# Mutating a minibinder against an HxlR family regulator

The binder covers a mixed surface on an HxlR family transcriptional regulator from Dyadobacter, where helices, strands and loops present several arginines alongside exposed nonpolar side chains. It is an 89-residue helical minibinder that meets this surface mainly with helices 2 and 3.

Target: MPEADDLKYLRDTLHVMSGKWKLPIMLALSQGNLRFNQIKKYIPGITSRTLTRELRELEMNKIIIRKPHPEGFVGMEYEVTDYCRSFDPVISSMIEWGKRHRQAI

Starting binder: MKEESRKRIRRILELLREDENKAKDEYFNFADDIIDNGNFDEDEKRIAKGLFKIFSLFFDKEKSEEEKEELIEKYMDELLEKYKELINQ

In silico complex, binder last:
Amino acid sequence: MPEADDLKYLRDTLHVMSGKWKLPIMLALSQGNLRFNQIKKYIPGITSRTLTRELRELEMNKIIIRKPHPEGFVGMEYEVTDYCRSFDPVISSMIEWGKRHRQAI
Amino acid sequence: MKEESRKRIRRILELLREDENKAKDEYFNFADDIIDNGNFDEDEKRIAKGLFKIFSLFFDKEKSEEEKEELIEKYMDELLEKYKELINQ
Repeated sequence: MPEADDLKYLRDTLHVMSGKWKLPIMLALSQGNLRFNQIKKYIPGITSRTLTRELRELEMNKIIIRKPHPEGFVGMEYEVTDYCRSFDPVISSMIEWGKRHRQAI
Repeated sequence: MKEESRKRIRRILELLREDENKAKDEYFNFADDIIDNGNFDEDEKRIAKGLFKIFSLFFDKEKSEEEKEELIEKYMDELLEKYKELINQ
């Protein structure tokens, strides 16, 4: 094993970011889709029930924050926390690997 | 308020009792229209703000499900008491 701590850190990352929907939600937010229905439209196949659950989990783990819409009386916007903004390059790398993988199969 | 908005508001309230996820879809479509379109009067906006109090509870991470249900019922009753004549006109 190259480093015992590497597996632990990888598992910590997977614990927080695992599942079918969390990384797609973060990608949607990075693309400017900050309101509930905007996020839902960006991610084909996600249900309102699933999106609600995933957003609560991401907020609970401090990956995203929920803010009132700038008008201040209807709706809300979601935003990736500054701490978790550092994950954007990881998502980019996963996308690039996925492109190469699809070409190979 | 526009008759179209009245129908949408009644539909959202009806769905809250039948299908929470469809209610969310309808409410957030209505809210997005208010945000993106300047063709809504103050009554429509006030009712939408009242609905927002209800729908934000579905995303609350601190309250128990029992507390959320109690608050949803309370806020629903308050909204209907205040705006029932506008909604049912």

Every structure here is a model, and every verdict on binding is a prediction drawn from it, not a measurement. Each variant is built on the baseline, the best design so far. Target residues are marked as such; all others are the binder's.

1. F58L changes a helix 3 residue whose backbone hydrogen-bonds to target R56. The binder with F58L is predicted to underperform the baseline badly. No reliable bound arrangement emerges. Leucine could make the same backbone bond, so that contact does not explain the loss.

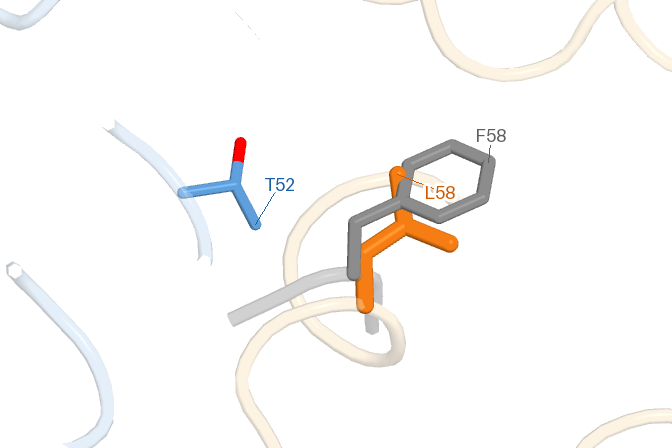
F58L beside target T52, with the old side chain gray, the new one orange and the target blue. Here and below, any dashes link polar atoms that lie close in one sampled model; only those that persist from model to model count as bonds in the text.

2. K49Q replaces a helix 3 lysine that lies against target F73. It seems to diminish predicted affinity sharply. The model cannot place the binder with confidence; perhaps the aromatic ring favors lysine's long chain or positive charge.

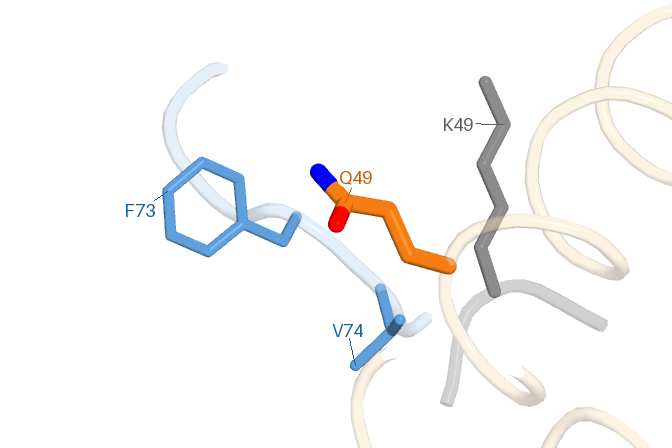
K49Q with target F73 and V74.

3. S56D alters a helix 3 serine that only grazes target R66 and M76. Under S56D, computed affinity moves upward. The aspartate forms a salt bridge with target R66, probably turning a marginal contact into a useful one. This becomes the baseline.

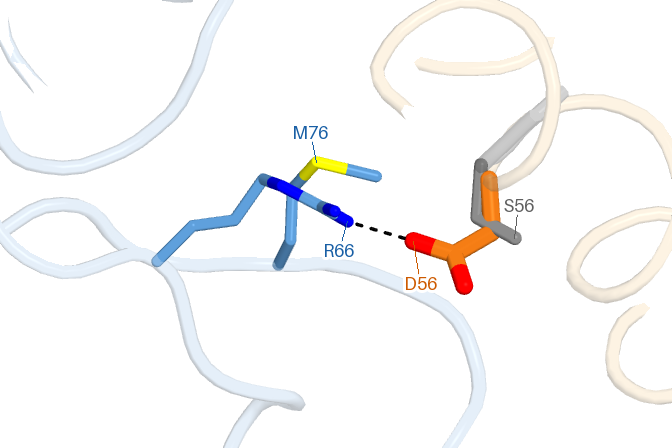
S56D with target R66 and M76.

4. A48G+D56N changes two helix 3 residues, one resting on target V74 and the other paired with target R66. Following these mutations, the binder is expected to bind less tightly. G48 just brushes target F73 and V74, while N56 hydrogen-bonds to target R66. Lost charge, thinner packing or glycine's flexibility could each be responsible.

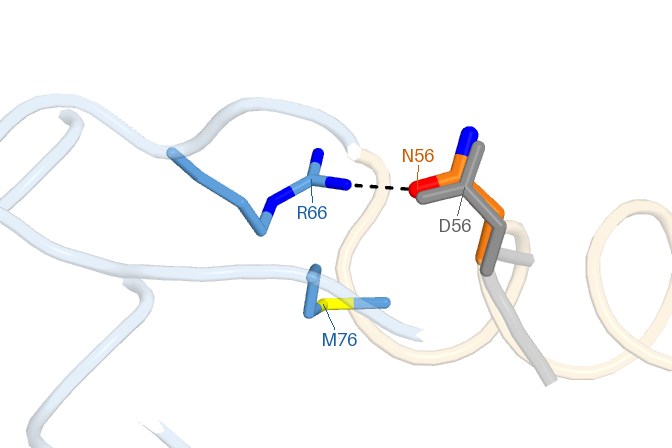
D56N with target R66 and M76.

5. K24L+N29D replaces helix 2 residues that hydrogen-bond to target T52 and N37, respectively. This variant is predicted to outbind the baseline. L24 lies against target S48 and R49, D29 keeps the bond to target N37, and E20 gains a salt bridge with target R49. Leucine may seat this end of the helix better, though the pair alone cannot establish that. Both mutations are carried forward.

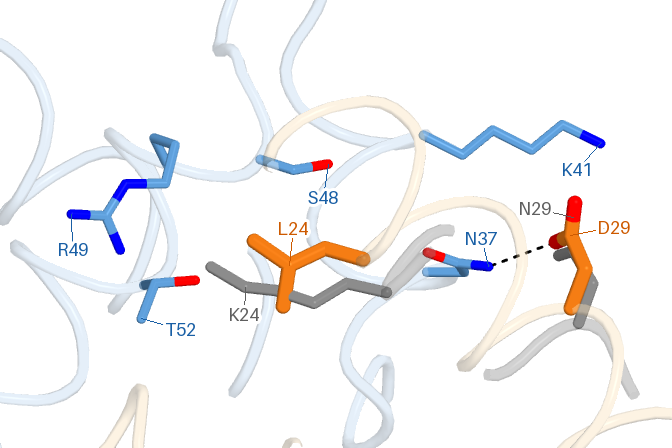
K24L+N29D with target N37, K41, S48, R49 and T52.

6. E20L+F59Q changes that helix 2 glutamate, paired with target R49, and a helix 3 ring nestled among target F36, T52, R66, M76 and Y78. The pair seems to diminish modelled affinity. L20 still touches target R49 without the salt bridge, Q59 reaches only target T52 and R56, and K61 loses its bridge to target E59. Either mutation could account for the drop.

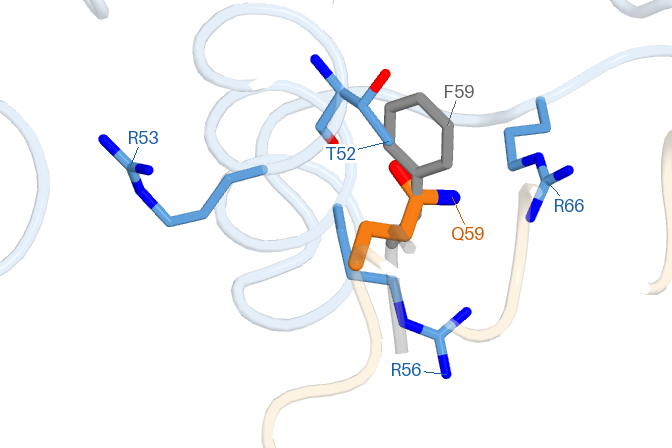
F59Q with target T52, R53, R56 and R66, the old binder overlaid on the new pose.

7. N21D alters a helix 2 residue that hydrogen-bonds to the backbone of target S48 and R49. Under N21D, predicted affinity hardly moves. Aspartate keeps those bonds, suggesting that either side chain supplies a suitable acceptor oxygen. The baseline retains N21.

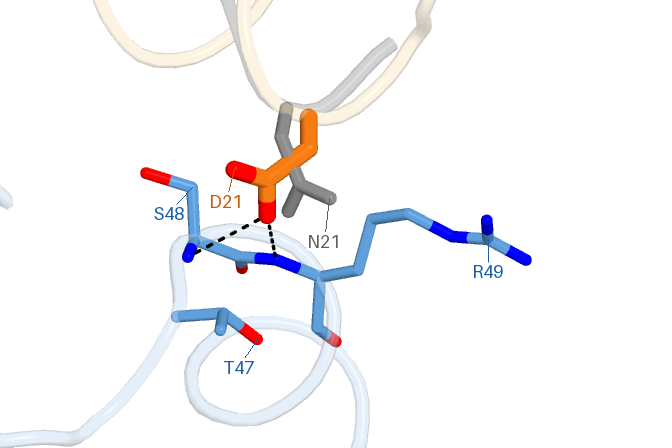
N21D with target T47, S48 and R49.

8. F59K puts lysine in place of the ring lodged among target F36, T52, R66, M76 and Y78. Following F59K, the binder is expected to bind far less tightly. Lysine touches target T52 and R56 and hydrogen-bonds to target Y78, but brings its charge near target R66. Repulsion probably compounds the loss of nonpolar packing.

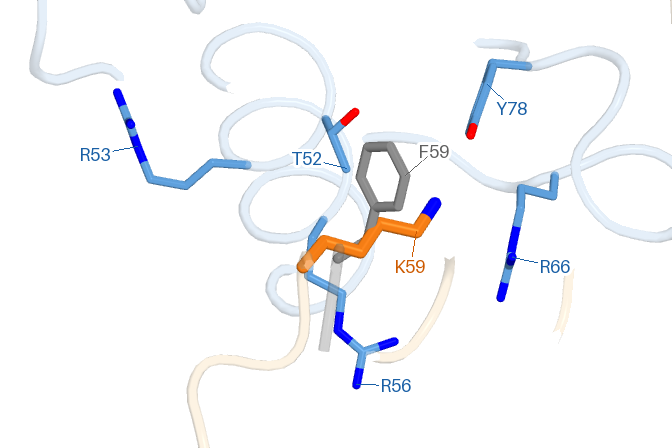
F59K with target T52, R56, R66 and Y78, the old binder overlaid on the new pose.

9. A31L+K68I changes a helix 2 alanine on target V74 and a helix 4 lysine near target R56. The binder with both is predicted to outbind the baseline. L31 stays on target V74, I68 makes no lasting target contact, and D32 and the F28 backbone gain hydrogen bonds to target N37. Fuller packing, relief of charge repulsion or both may help. This is the new baseline.

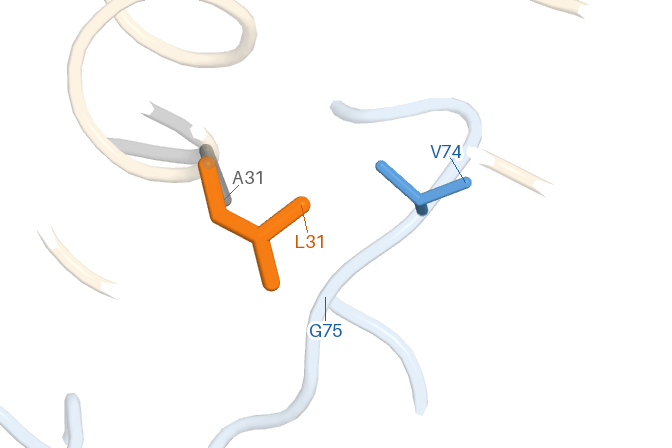
A31L with target V74 and G75.

10. F28D+F58L replaces a helix 2 ring against target F36 and the helix 3 ring now lying on target R49 and T52. The pair seems to diminish predicted affinity greatly. No convincing complex forms in the model. F58L did this alone in the starting design, so the cost of F28D is unknown.

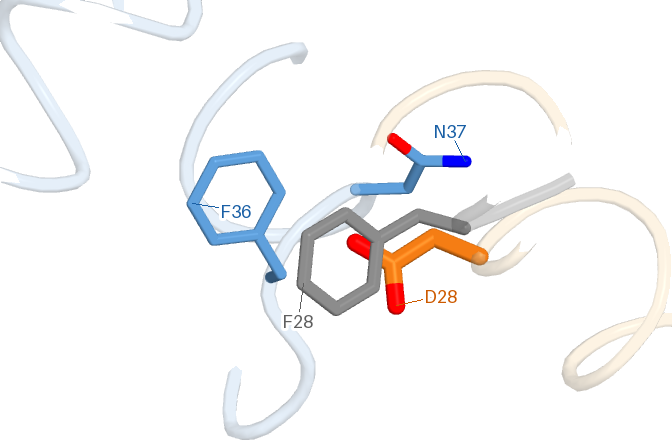
F28D with target F36 and N37.

11. F58H tries a smaller, more polar ring where phenylalanine meets target R49 and T52. Under F58H, computed affinity falls steeply. Histidine holds no stable target contact, and K61 loses its bridge to target E59. Taken with leucine's result, this suggests a need for a large, nonpolar ring.

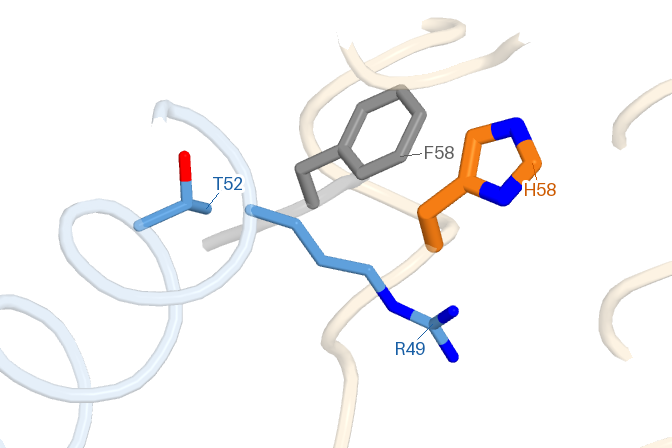
F58H with target R49 and T52.

12. I35L reshapes a helix 2 side chain resting on target R35 and H69. Following I35L, the binder is expected to bind about as tightly as the baseline. Leucine keeps both contacts, so the branching appears unimportant. I35 stays.

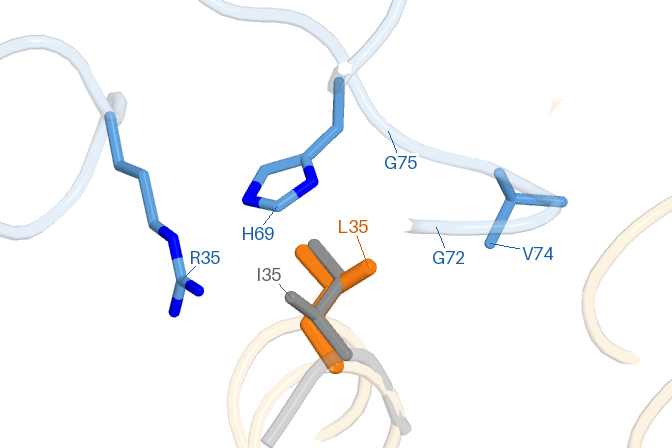
I35L with target R35, H69 and V74.

13. D25S+F58Q changes a helix 2 aspartate bonded to target K40 and S48, plus the ring on target R49 and T52. This variant is predicted to underperform the baseline by a wide margin. S25 and Q58 offer only backbone hydrogen bonds, to target N37 and R56 respectively. Earlier results make the missing ring the likelier cause, but D25S may contribute.

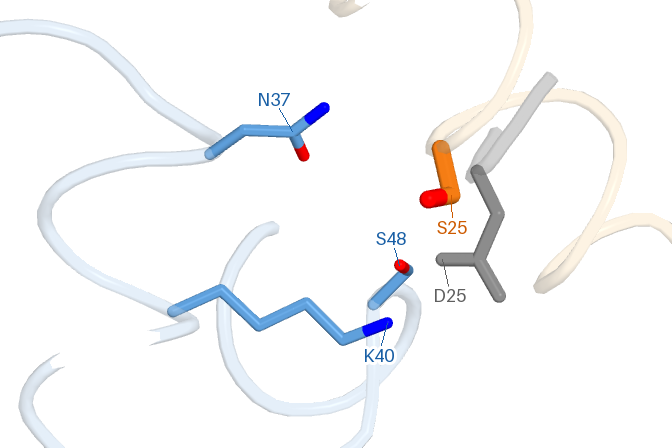
D25S with target N37, K40 and S48.

14. D25T replaces the same aspartate, with its salt bridge to target K40 and hydrogen bond to target S48. It seems to leave modelled affinity essentially intact. Threonine keeps only the hydrogen bond, implying that this salt bridge is dispensable. The baseline keeps D25.

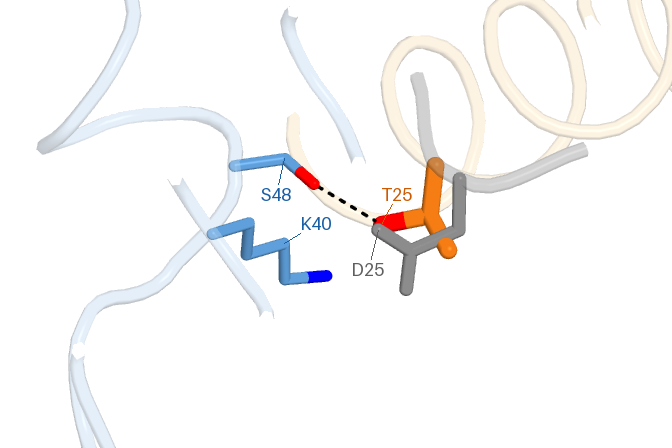
D25T with target K40 and S48.

15. L24Y enlarges the helix 2 leucine fitted against target S48, R49 and T52. Under L24Y, predicted affinity drops sharply. Tyrosine reaches target F36 and hydrogen-bonds to target T52, but F28 and D32 lose their bonds to target N37, and L31 leaves target V74. The extra bulk probably unsettles the helix's fit.

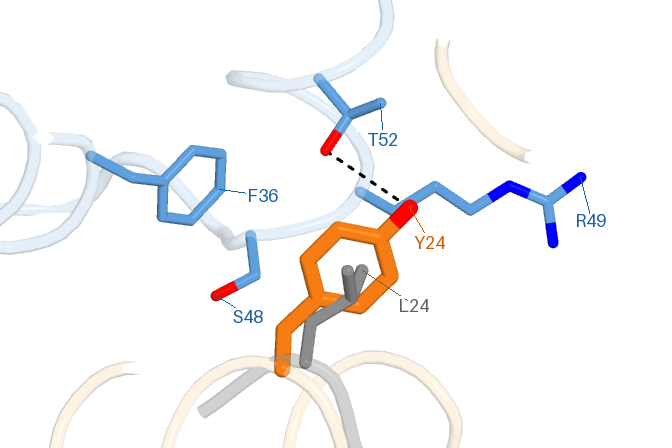
L24Y with target F36, S48, R49 and T52.

16. K61H changes a loop lysine that touches target M60 and forms a salt bridge with target E59. Following K61H, binding is expected to be about as tight as before. Histidine lies against target R56, E59 and M60 without the bridge, so packing may suffice here. K61 is retained.

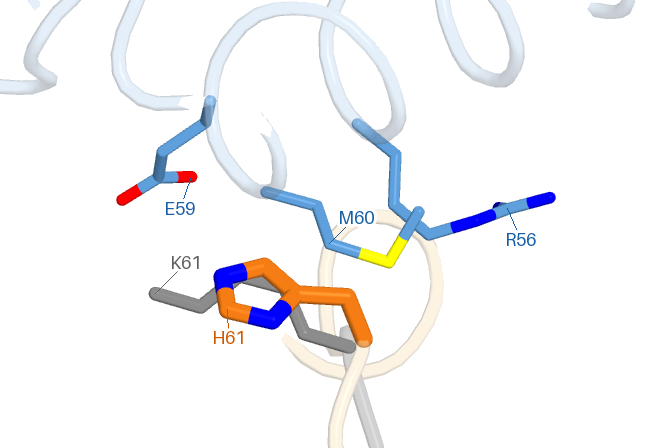
K61H with target R56, E59 and M60.

17. D29N restores the original residue at a helix 2 position hydrogen-bonded to target N37. The binder with D29N roughly matches the baseline in predicted affinity. The bond persists without the charge, which suggests that K24L drove the gain in variant 5. D29 stays.

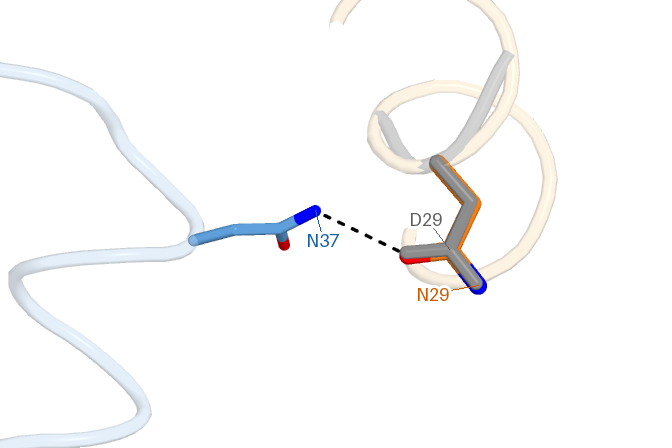
D29N with target N37.

18. F28L+D36S changes the helix 2 ring on target F36 and an aspartate paired with target R35. Together they seem to diminish computed affinity severely. L28 touches target F36 and M76, S36 scarcely reaches target R35, and the binder shifts, losing N21's bonds to the target backbone. Either the ring or the salt bridge may have held it in register.

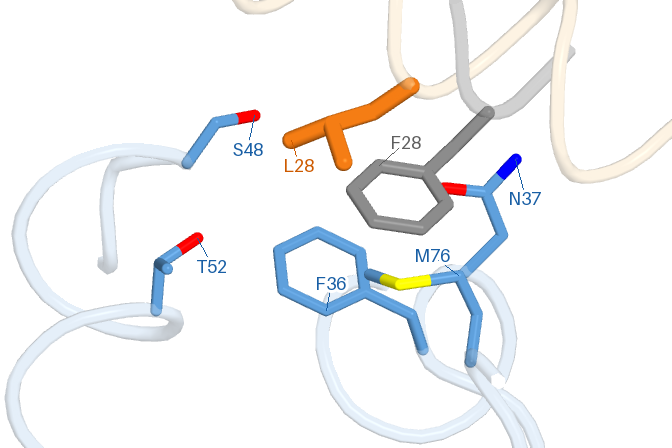
F28L with target F36, N37 and M76.

19. S5Y+F59I changes a helix 1 serine with no persistent target contact and the ring now among target F36, T52, L55 and R66. Under this pair, predicted affinity moves far downward. Y5 remains unengaged, I59 keeps only target T52, and K61 leaves target E59 and M60. Isoleucine probably fills the site poorly, although an effect of S5Y cannot be excluded.

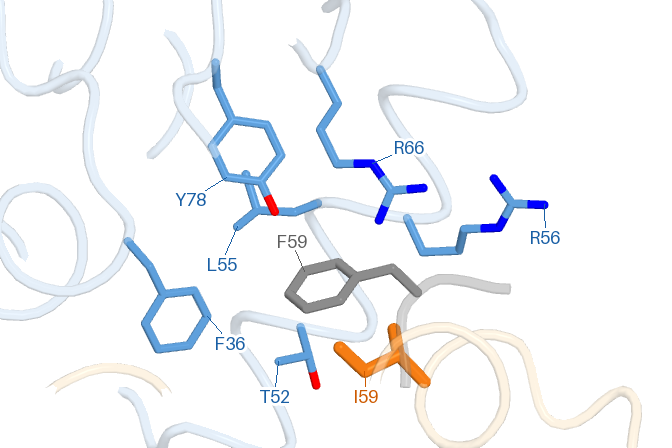
F59I with target F36, T52, L55 and R66.

The best design is variant 9, which carries K24L+N29D+A31L+S56D+K68I. Its interface is modelled with confidence, and it is predicted to bind far better than the start.

Final binder: MKEESRKRIRRILELLREDENKALDEYFDFLDDIIDNGNFDEDEKRIAKGLFKIFDLFFDKEKSEEEIEELIEKYMDELLEKYKELINQ

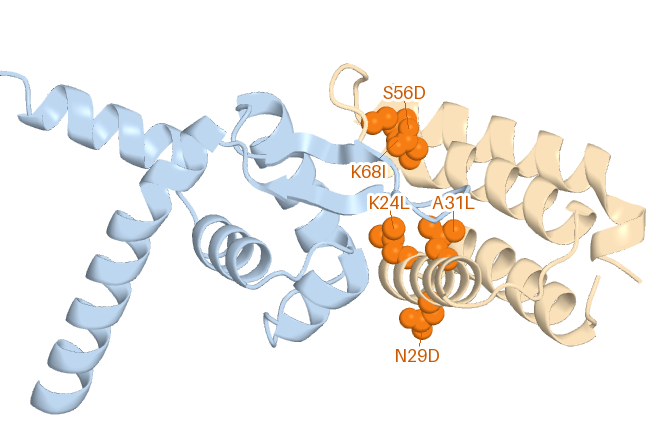
The final complex, with the target pale blue, the binder pale orange and the side chains that differ from the start as orange spheres.

Against this target, the predictions favor phenylalanine at binder positions 58 and 59, the first lying over target R49 and T52, the second among target F36, T52, L55 and R66. F28 on target F36 also looks worth keeping, although it is only ever mutated alongside another residue. Around these rings, the models prefer leucine at 24, lysine at 49 against target F73, and aspartate at 56 facing target R66. Leucine at 31 and isoleucine at 68 are favored as a pair.

E20, D32 and D36 meet target arginines with complementary charge, but their individual worth is untested. Positions 21, 25, 29, 35 and 61 tolerate the substitutions tried, each of which preserves a hydrogen bond or packing contact. The predictions argue against aliphatic or polar replacements for the central phenylalanines, a tyrosine at 24 and, more tentatively, positive charge beside target R56 or R66.